Mutating a minibinder against a PD-(D/E)XK endonuclease

The target is a group I intron-associated PD-(D/E)XK endonuclease from Bacillaceae.

Target sequence: MYERHQSGKESEYFAAYQLTKLGFDVVIPTGNPRYDLIVEKEDKRYFIQVKSGIMREGSLKINLRGNSDTKGYTSRDIDLFVIHERTSNDLLFLPIEEIEGQVSVCFRYEKPKKIFSHRTRLAQNYMKFPFEKDDAA

Starting binder sequence: SEAKEIVKALRKLLKKAKKNGDDLHVAIRIVYRVLYNEAKAGPHNKSFKKRLRELLETFKDNEAFKKLRKEIKKLLDELSQ

Co-folded model of the target and the binder:
């Protein structure tokens, strides 16, 4: 398997730790499901695949496919990727519907100088859990 | 091995949480839950028991981990039957 898979447990447990601090109940499943974590809050449940990588030259590139499983993840598998940038320990939250069918994704840590491609993502826009809604108070 | 990877990852989580200082109890809860699930789901694996003993040694004199050490010792006793 890839080296990235061999470090996957570190990122999974780190994500569980951080999500618990954000107020989620976190379930770490046994066996080999196509998700790494289930998180629950306010009667909502989300299925998560954890990915990790290292930012290089202001850019974080993430392979969205499993190693020994060449099929991509779909909305039937998970609700979002949680991406652990291992240098900063930032977590990025990427909904599956934004990238279903894609092999990889790239996040930029620097603000754009010009209009980016519609597929280019600023990391700062993905640092909050995306499915929570606050009451308009 | 699987056990080695799991325990190594848990050790790293504990070290990161200890450096943060104020959320260590969250990390300890996750570590215990993972270790408990592995102890119940996995076979009687000598590598897993070895890794649990190494984890005890890593934190043997740290008062913040006293409860975790107690639970790990309990798991080791159950696995040694």
């Amino acid at each position: 398997m890839y080296e990235r898979h061999q470090s996957g447990k570190e990122s999974e447990y780190f994500a569980a730790y951080q999500l618990t601090k954000l107020g989620f109940d976190v379930v770490i499943p046994t066996g080999n499901p196509r998700y790494d974590l289930i998180v629950e809050k306010e009667d909502k449940r989300y299925f998560i695949q954890v990915k990790s990588g290292i930012m290089r030259e202001g850019s974080l590139k993430i392979n969205l496919r499993g190693n020994s499983d060449t099929k991509g993840y779909t909305s039937r598998d998970i609700d979002l990727f949680v991406i652990h940038e291992r240098t900063s320990n930032d977590l990025l939250f990427l909904p599956i519907e934004e990238i279903e069918g894609q092999v990889s994704v790239c996040f930029r840590y620097e603000k754009p100088k010009k209009i980016f491609s519609h597929r280019t993502r600023l990391a700062q826009n993905y640092m909050k859990f995306p499915f929570e809604k606050d009451d308009a108070a | 091995s699987e056990a080695k990877e799991i325990v190594k990852a848990l050790r790293k989580l504990l070290k990161k949480a200890k450096k943060n200082g104020d959320d260590l109890h969250v990390a300890i809860r996750i570590v215990y839950r993972v270790l408990y699930n592995e102890a119940k789901a996995g076979p009687h694996n000598k590598s897993f028991k070895k890794r649990l003993r190494e984890l005890l040694e890593t934190f043997k004199d740290n008062e913040a981990f006293k409860k975790l050490r107690k639970e790990i010792k309990k798991l080791l006793d159950e696995l040694s039957q």

All structures here, and all verdicts on whether a mutation helps or hurts binding, are computed rather than measured.

Trial 1. Q: What does Glu5→Arg do in the binder's first helix? A: It underperforms in silico against the parent, the best design so far, which here is the starting binder. Glu5 only grazes the target's Ser7, Gly8 and Lys9, and with arginine the complex cannot be modelled reliably. A positive charge near the target's Lys9 may be unfavorable. The parent stays.

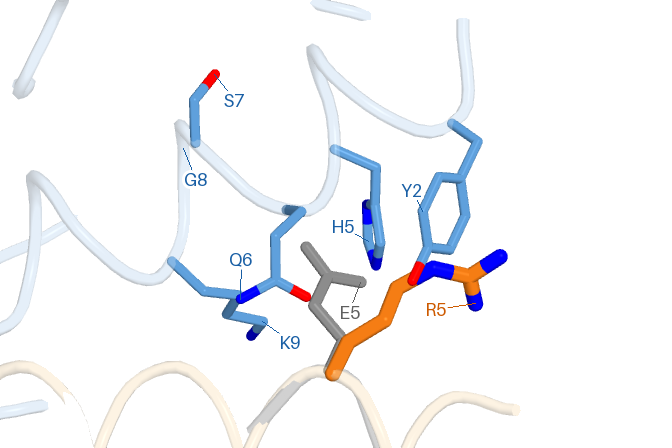
Glu5→Arg near the target's Ser7, Gly8 and Lys9, with the old side chain gray, the new one orange and target residues blue. Dashes in these pictures mark polar contacts in a single prediction; only those that persist from model to model count as bonds in the text.

Trial 2. Q: How does the binder fare with Ile6→Phe + Val26→Glu? A: Predicted affinity is much lower, and both are dropped. In the parent, Ile6 rests against the target's Lys9 and Tyr13, while Val26, in the second helix, meets the target's Tyr17, Thr20 and Lys21. The variant has no dependable placement. Phenylalanine may crowd the first site, or glutamate may be costly to bury in the second.

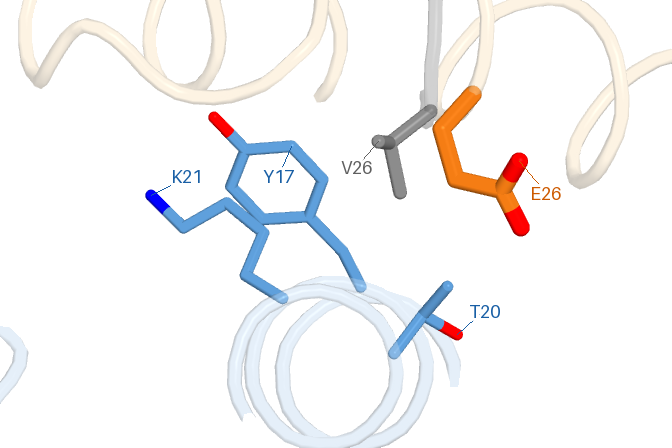
Val26→Glu overlaid on the parent's pose, with the target's Tyr17, Thr20 and Lys21.

Trial 3. Q: What follows from Ile6→Val + Ala9→Arg + Arg33→Ser? A: The set is predicted to diminish binding sharply and is discarded. Its binding mode is uncertain. Valine shortens the side chain facing the target's Lys9 and Tyr13, and arginine adds bulk and charge where Ala9 fits against the target's Lys9, Glu10 and Tyr13. Serine is probably too short for Arg33's hydrogen bond to the backbone of target Val26. Any of these could contribute.

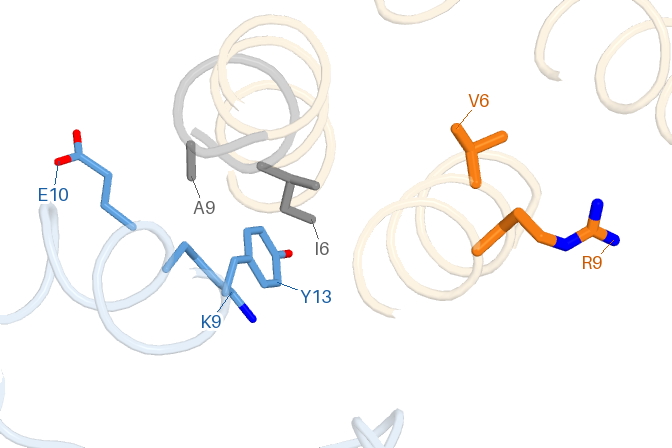
Ala9→Arg and Ile6→Val overlaid on the parent's pose, with the target's Lys9, Glu10 and Tyr13.

Trial 4. Q: What is the effect of Glu5→Thr + Arg33→Leu? A: The pair is expected to reduce affinity greatly, so the parent stands. Threonine removes a negative charge near the target's Lys9, and leucine cannot donate Arg33's hydrogen bond to the target backbone. With no trustworthy model of the complex, this trial cannot separate the two effects.

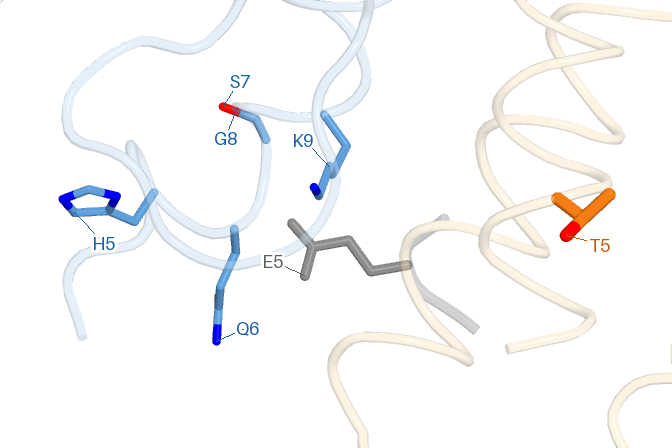
Glu5→Thr overlaid on the parent's pose, beside target residues His5 through Lys9.

Trial 5. Q: And Arg33→Leu on its own? A: It is predicted to be very harmful and is not kept. This mutation alone leaves the binder without a reliable docking position. The starting design may depend on the hydrogen bond from its second helix to target Val26, a strand residue whose backbone a hydrocarbon side chain cannot satisfy.

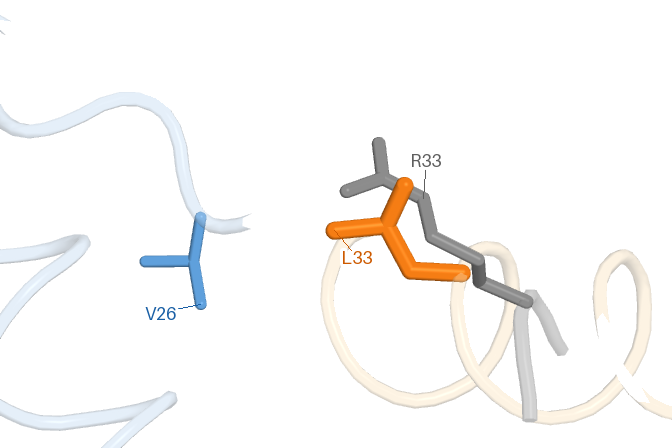
Arg33→Leu beside the target's Val26.

Trial 6. Q: How does the first helix respond to Ile6→Pro + Leu10→Val? A: The variant underperforms badly in silico and is set aside. Both original side chains lie against the target's Tyr13, and Ile6 also reaches the target's Lys9. The new contacts cannot be assigned with confidence. Proline disrupts helical hydrogen bonding and valine has less reach than leucine, so the helix or its fit could suffer.

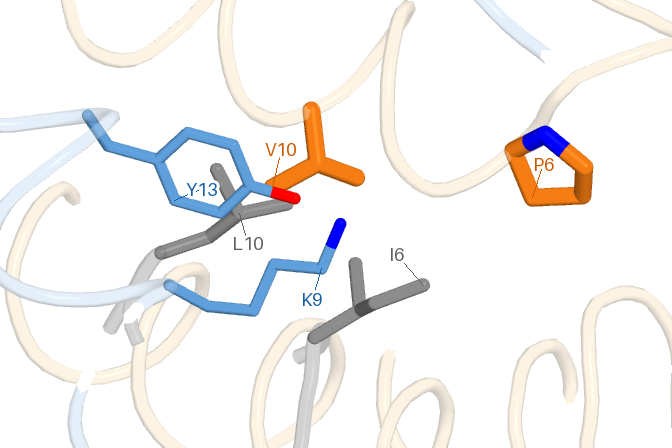
Ile6→Pro and Leu10→Val overlaid on the parent's pose, with the target's Lys9 and Tyr13.

Trial 7. Q: What happens with Ala27→Tyr in the second helix? A: Predicted affinity is far lower, and alanine stays. Its methyl group sits against the target's Tyr17, whereas the tyrosine variant finds no convincing placement. The likely reading is that the helices approach too closely here to admit another ring.

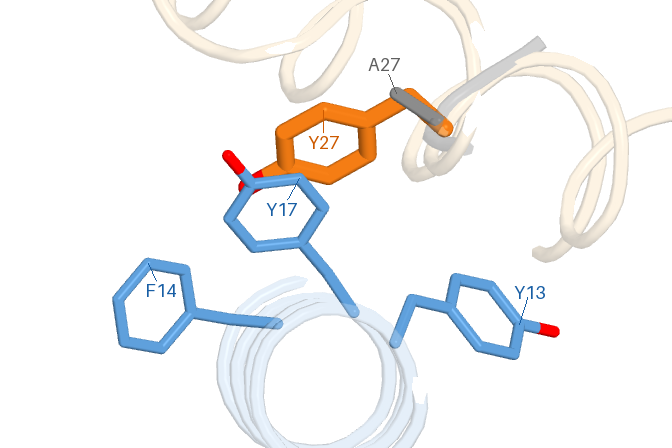
Ala27→Tyr with the target's Tyr13, Phe14 and Tyr17.

Trial 8. Q: What about Asn37→Tyr, farther along that helix? A: It is predicted to diminish binding severely and is rejected. Asn37 contacts Thr30 in a target loop. A large aromatic side chain may not fit beside this loop, although the modelled complex is too uncertain to show a clash.

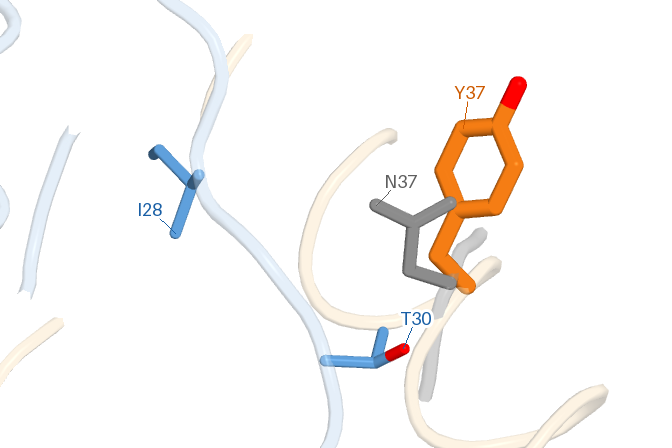
Asn37→Tyr overlaid on the parent's pose, with the target's Ile28 and Thr30.

Trial 9. Q: How does Lys12→Ile compare with the parent? A: A large reduction in affinity is expected, so lysine remains. From the first helix, Lys12 lies along the target's Glu10 and forms a salt bridge with it. Isoleucine offers no countercharge, and its variant cannot be docked dependably. The starting design may need that pairing to hold its position.

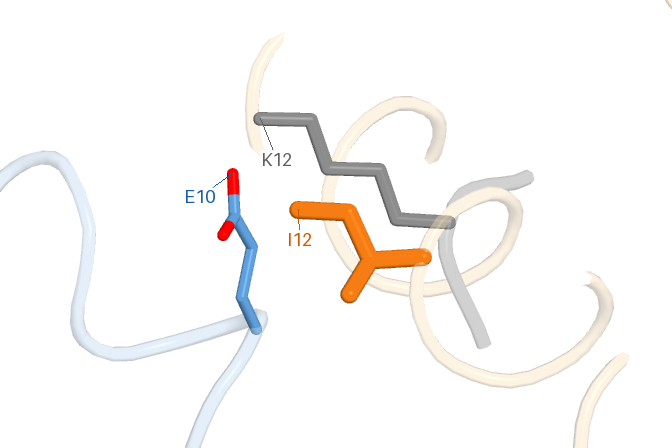
Lys12→Ile overlaid on the parent's pose, with the target's Glu10.

Trial 10. Q: What comes of Asp23→Val + Arg33→Lys? A: Together they are predicted to be strongly harmful, and neither is retained. Asp23, in the loop between the first two helices, touches the target's Tyr17 and forms a salt bridge with its Lys21. Valine removes that charge. Lysine preserves Arg33's charge but has different hydrogen-bonding geometry. The complex is uncertain, and neither mutation can be singled out.

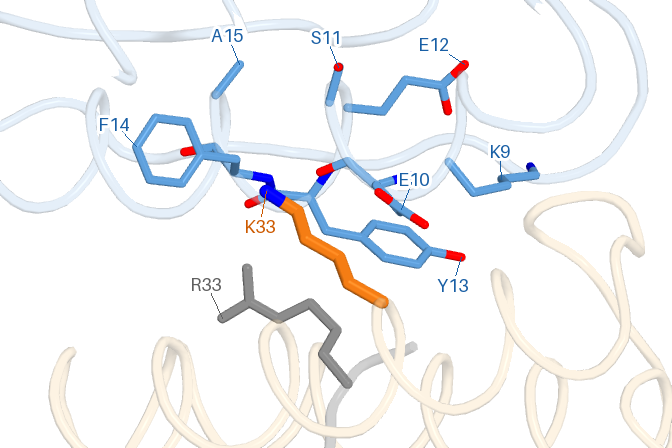
Arg33→Lys overlaid on the parent's pose, with target residues Lys9 through Ala15.

Trial 11. Q: What does Arg33→Phe do? A: It underperforms by a wide margin in silico, with no reliable bound arrangement, and the parent is unchanged. Like leucine, phenylalanine cannot hydrogen-bond to the backbone of target Val26. Every variant replacing Arg33 in the starting design has fared poorly, suggesting that this parent relies on it.

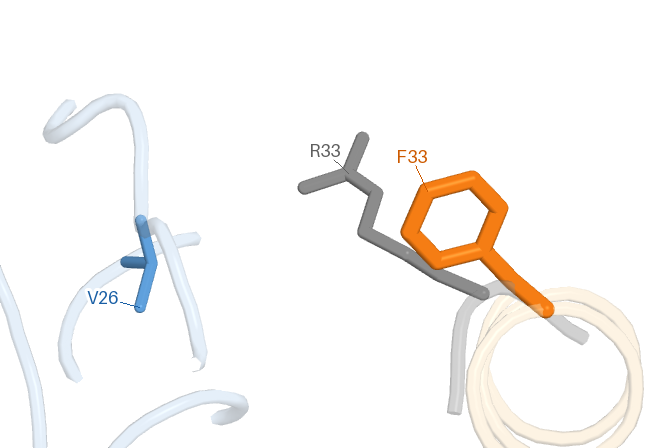
Arg33→Phe beside the target's Val26.

Trial 12. Q: How does the second helix take Ile30→Val + Asn37→Thr + Lys40→Arg? A: The combination is expected to enhance affinity and becomes the parent. Ile30 contacted the target's Ala16, and Val30 meets both Ala16 and Tyr17. Thr37 only brushes the target's Ile28 and Thr30, while binder Ala41 now rests on Thr30. Position 40 makes no persistent contact before or after. Smaller side chains may let the helix settle closer, but the credit belongs to the set.

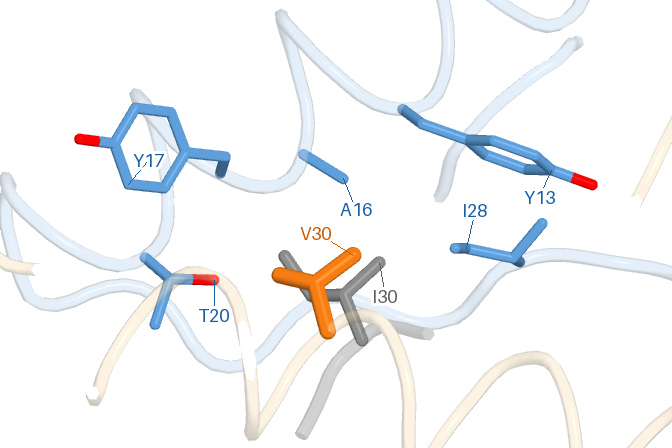
Ile30→Val with the target's Tyr13, Ala16, Tyr17, Thr20 and Ile28.

Trial 13. Q: What is the result of Tyr32→Leu, also in the second helix? A: Predicted affinity is higher, and this variant is the new parent. Neither side chain consistently touches the target, and binder Ala41 loses its contact with target Thr30, so the contacts do not explain the gain. Leucine favors helices and might suit the binder's own fold better.

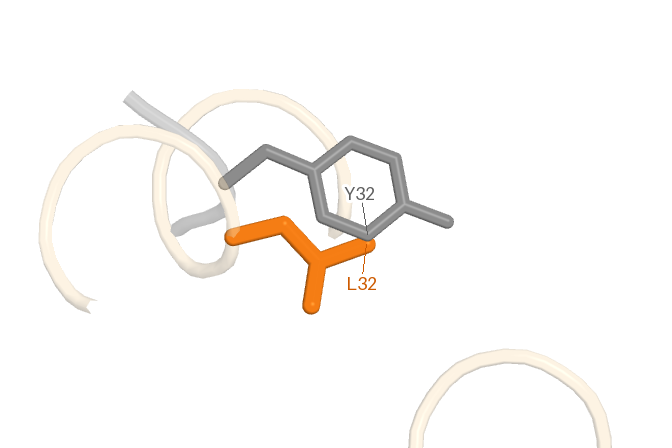
Tyr32→Leu, with no target residue near enough to be drawn.

Trial 14. Q: How does this parent fare with Lys12→Arg + Asp23→Tyr + Ala27→Leu? A: The three are predicted to diminish binding greatly and are dropped. The binder moves on the target. Arg12 fails to keep the salt bridge to target Glu10, Tyr23 loses the one to target Lys21 and only skims Tyr17, and Leu27 no longer meets Tyr17. Binder Lys16 also lets go of the target's Phe14 and Asn89, and binder Ala17 leaves Tyr17. Added bulk around this target tyrosine may displace the binder, though no mutation is isolated.

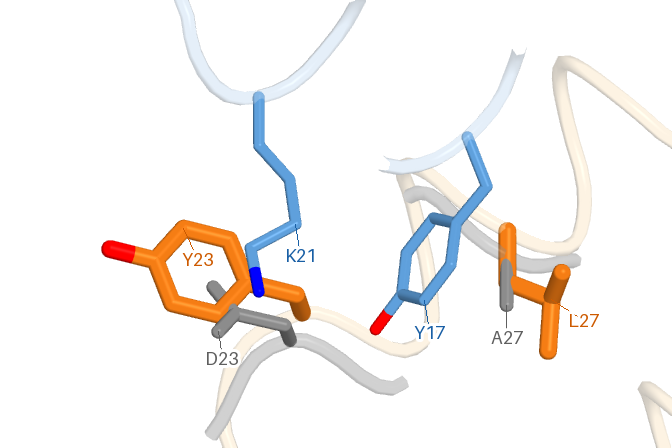
Asp23→Tyr and Ala27→Leu with the target's Tyr17 and Lys21.

Trial 15. Q: What does Thr58→Glu do in the third helix? A: It is predicted to be very harmful, so threonine stays. Neither residue has a lasting contact with the target, and the interface offers no explanation. An effect on the binder's fold or charge distribution is possible.

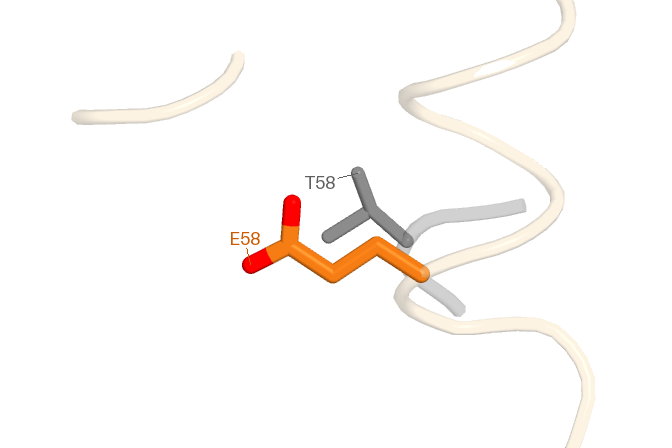
Thr58→Glu with the old binder overlaid on the new pose and no target residue in range.

Trial 16. Q: What follows from Ala17→Val + Arg29→Lys? A: This variant outperforms the parent in silico and replaces it. Val17, in the first helix, keeps alanine's contact with target Tyr17 and offers more nonpolar surface. Position 29, in the second helix, stays clear of the target. In the binder's loop, Asp22 gains a hydrogen bond to target Tyr17 and a salt bridge to target Lys21, and Asp23 gains a backbone hydrogen bond to that tyrosine. A better-seated loop may explain the gain, but either mutation could be responsible.

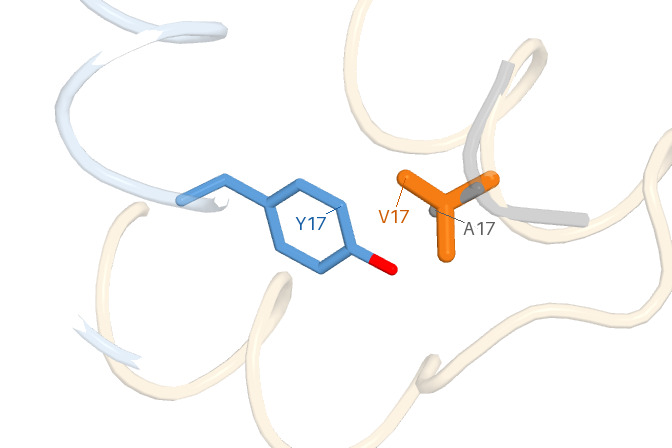
Ala17→Val beside the target's Tyr17.

Trial 17. Q: What does Arg33→Leu do in the current parent? A: It is predicted to be harmless, but brings no clear gain and is not adopted. Leucine trades the backbone hydrogen bond to target Val26 for nonpolar contact with the target's Val26 and Ile28. The same mutation was very damaging in trial 5, so the mutations accepted since then seem to have made the binder less dependent on arginine.

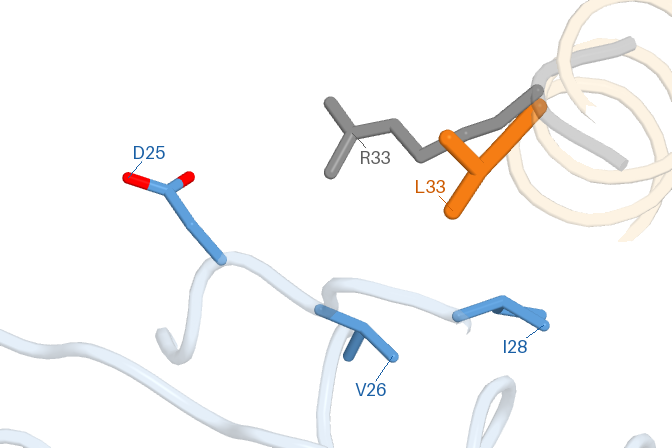
Arg33→Leu with the target's Asp25, Val26 and Ile28.

Trial 18. Q: How does Lys12→Val + Gly42→Asn + Glu57→Arg compare? A: Predicted affinity is about the same, and the parent is retained. Val12 still touches target Glu10 but cannot form the salt bridge. Binder Asp23 also loses its side-chain contacts with the target's Tyr17 and Lys21, including its salt bridge. Positions 42, in a loop, and 57, in the third helix, remain off the interface. Unlike the starting design in trial 9, this binder manages without Lys12, perhaps through firmer support elsewhere or compensation from the accompanying mutations.

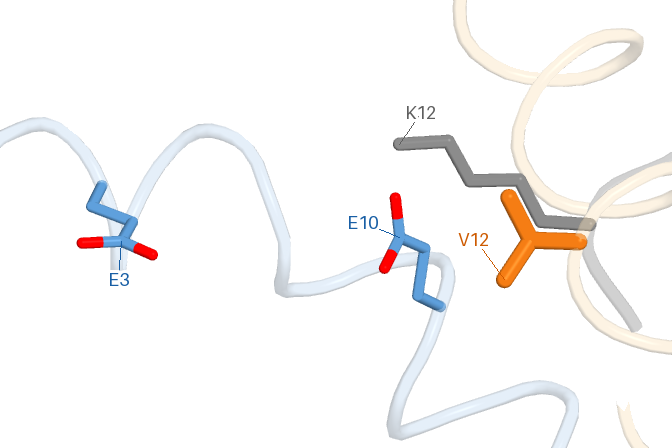
Lys12→Val with the target's Glu3 and Glu10.

Trial 19. Q: What happens with Lys4→Asp + Ser47→Gly + Phe59→Val? A: The set is expected to reduce affinity substantially and is discarded. Position 4, in the first helix, and positions 47 and 59, in the third, have no regular target contact in either design. Yet binder Asp23 loses its backbone hydrogen bond to target Tyr17 and its close fit against Tyr17 and Lys21. Aspartate and glycine are poor helix formers, and valine may leave a cavity, so a loosened fold is a plausible cause.

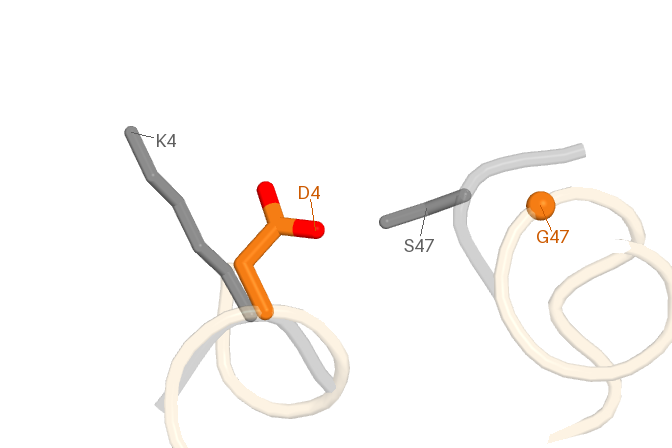
Lys4→Asp and Ser47→Gly, with no target residue near enough to be drawn.

The best design overall comes from trial 16 and carries Ala17→Val + Arg29→Lys + Ile30→Val + Tyr32→Leu + Asn37→Thr + Lys40→Arg. It far outperforms the starting binder in silico, and its interface is modelled with confidence.

Final binder sequence: SEAKEIVKALRKLLKKVKKNGDDLHVAIKVVLRVLYTEARAGPHNKSFKKRLRELLETFKDNEAFKKLRKEIKKLLDELSQ

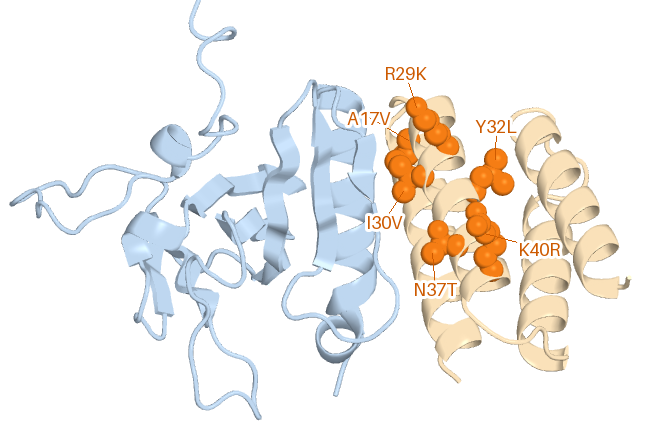
The final complex, with the target pale blue, the binder pale orange and side chains that differ from the start as orange spheres.

The predictions favor a binder that covers the target's helical Tyr13, Phe14 and Tyr17 with aliphatic side chains. Binder Ile6, Ala9, Leu10, Leu13 and Val34 surround Tyr13, with Leu13 also reaching Phe14. Binder Leu13, Val17, Val26, Ala27 and Val30 gather around Tyr17. Small residues appear to suit binder positions 9 and 27, and position 37 beside the target's Thr30 loop, which binder Ala41 touches again in the final model.

Around this patch, the models favor complementary polar groups. Binder Asp22 and Asp23 pair with target Lys21 and hydrogen-bond to target Tyr17. Binder Lys12 pairs with target Glu10, Lys16 leans on target Phe14 and hydrogen-bonds to Asn89, and Arg33 reaches the backbone of target Val26. Lys12 and Arg33 appear important in the starting design but replaceable in the improved one, though without predicted gain.

The predictions argue against tyrosine at binder positions 27 or 37 and arginine at 5. Less certainly, because the mutations came in groups, they discourage charge at 9 or 26, a nonpolar or aromatic residue at 23, and helix-breaking substitutions. They also advise care away from the interface, where leucine at 32 is predicted to help binding and glutamate at 58 to harm it greatly.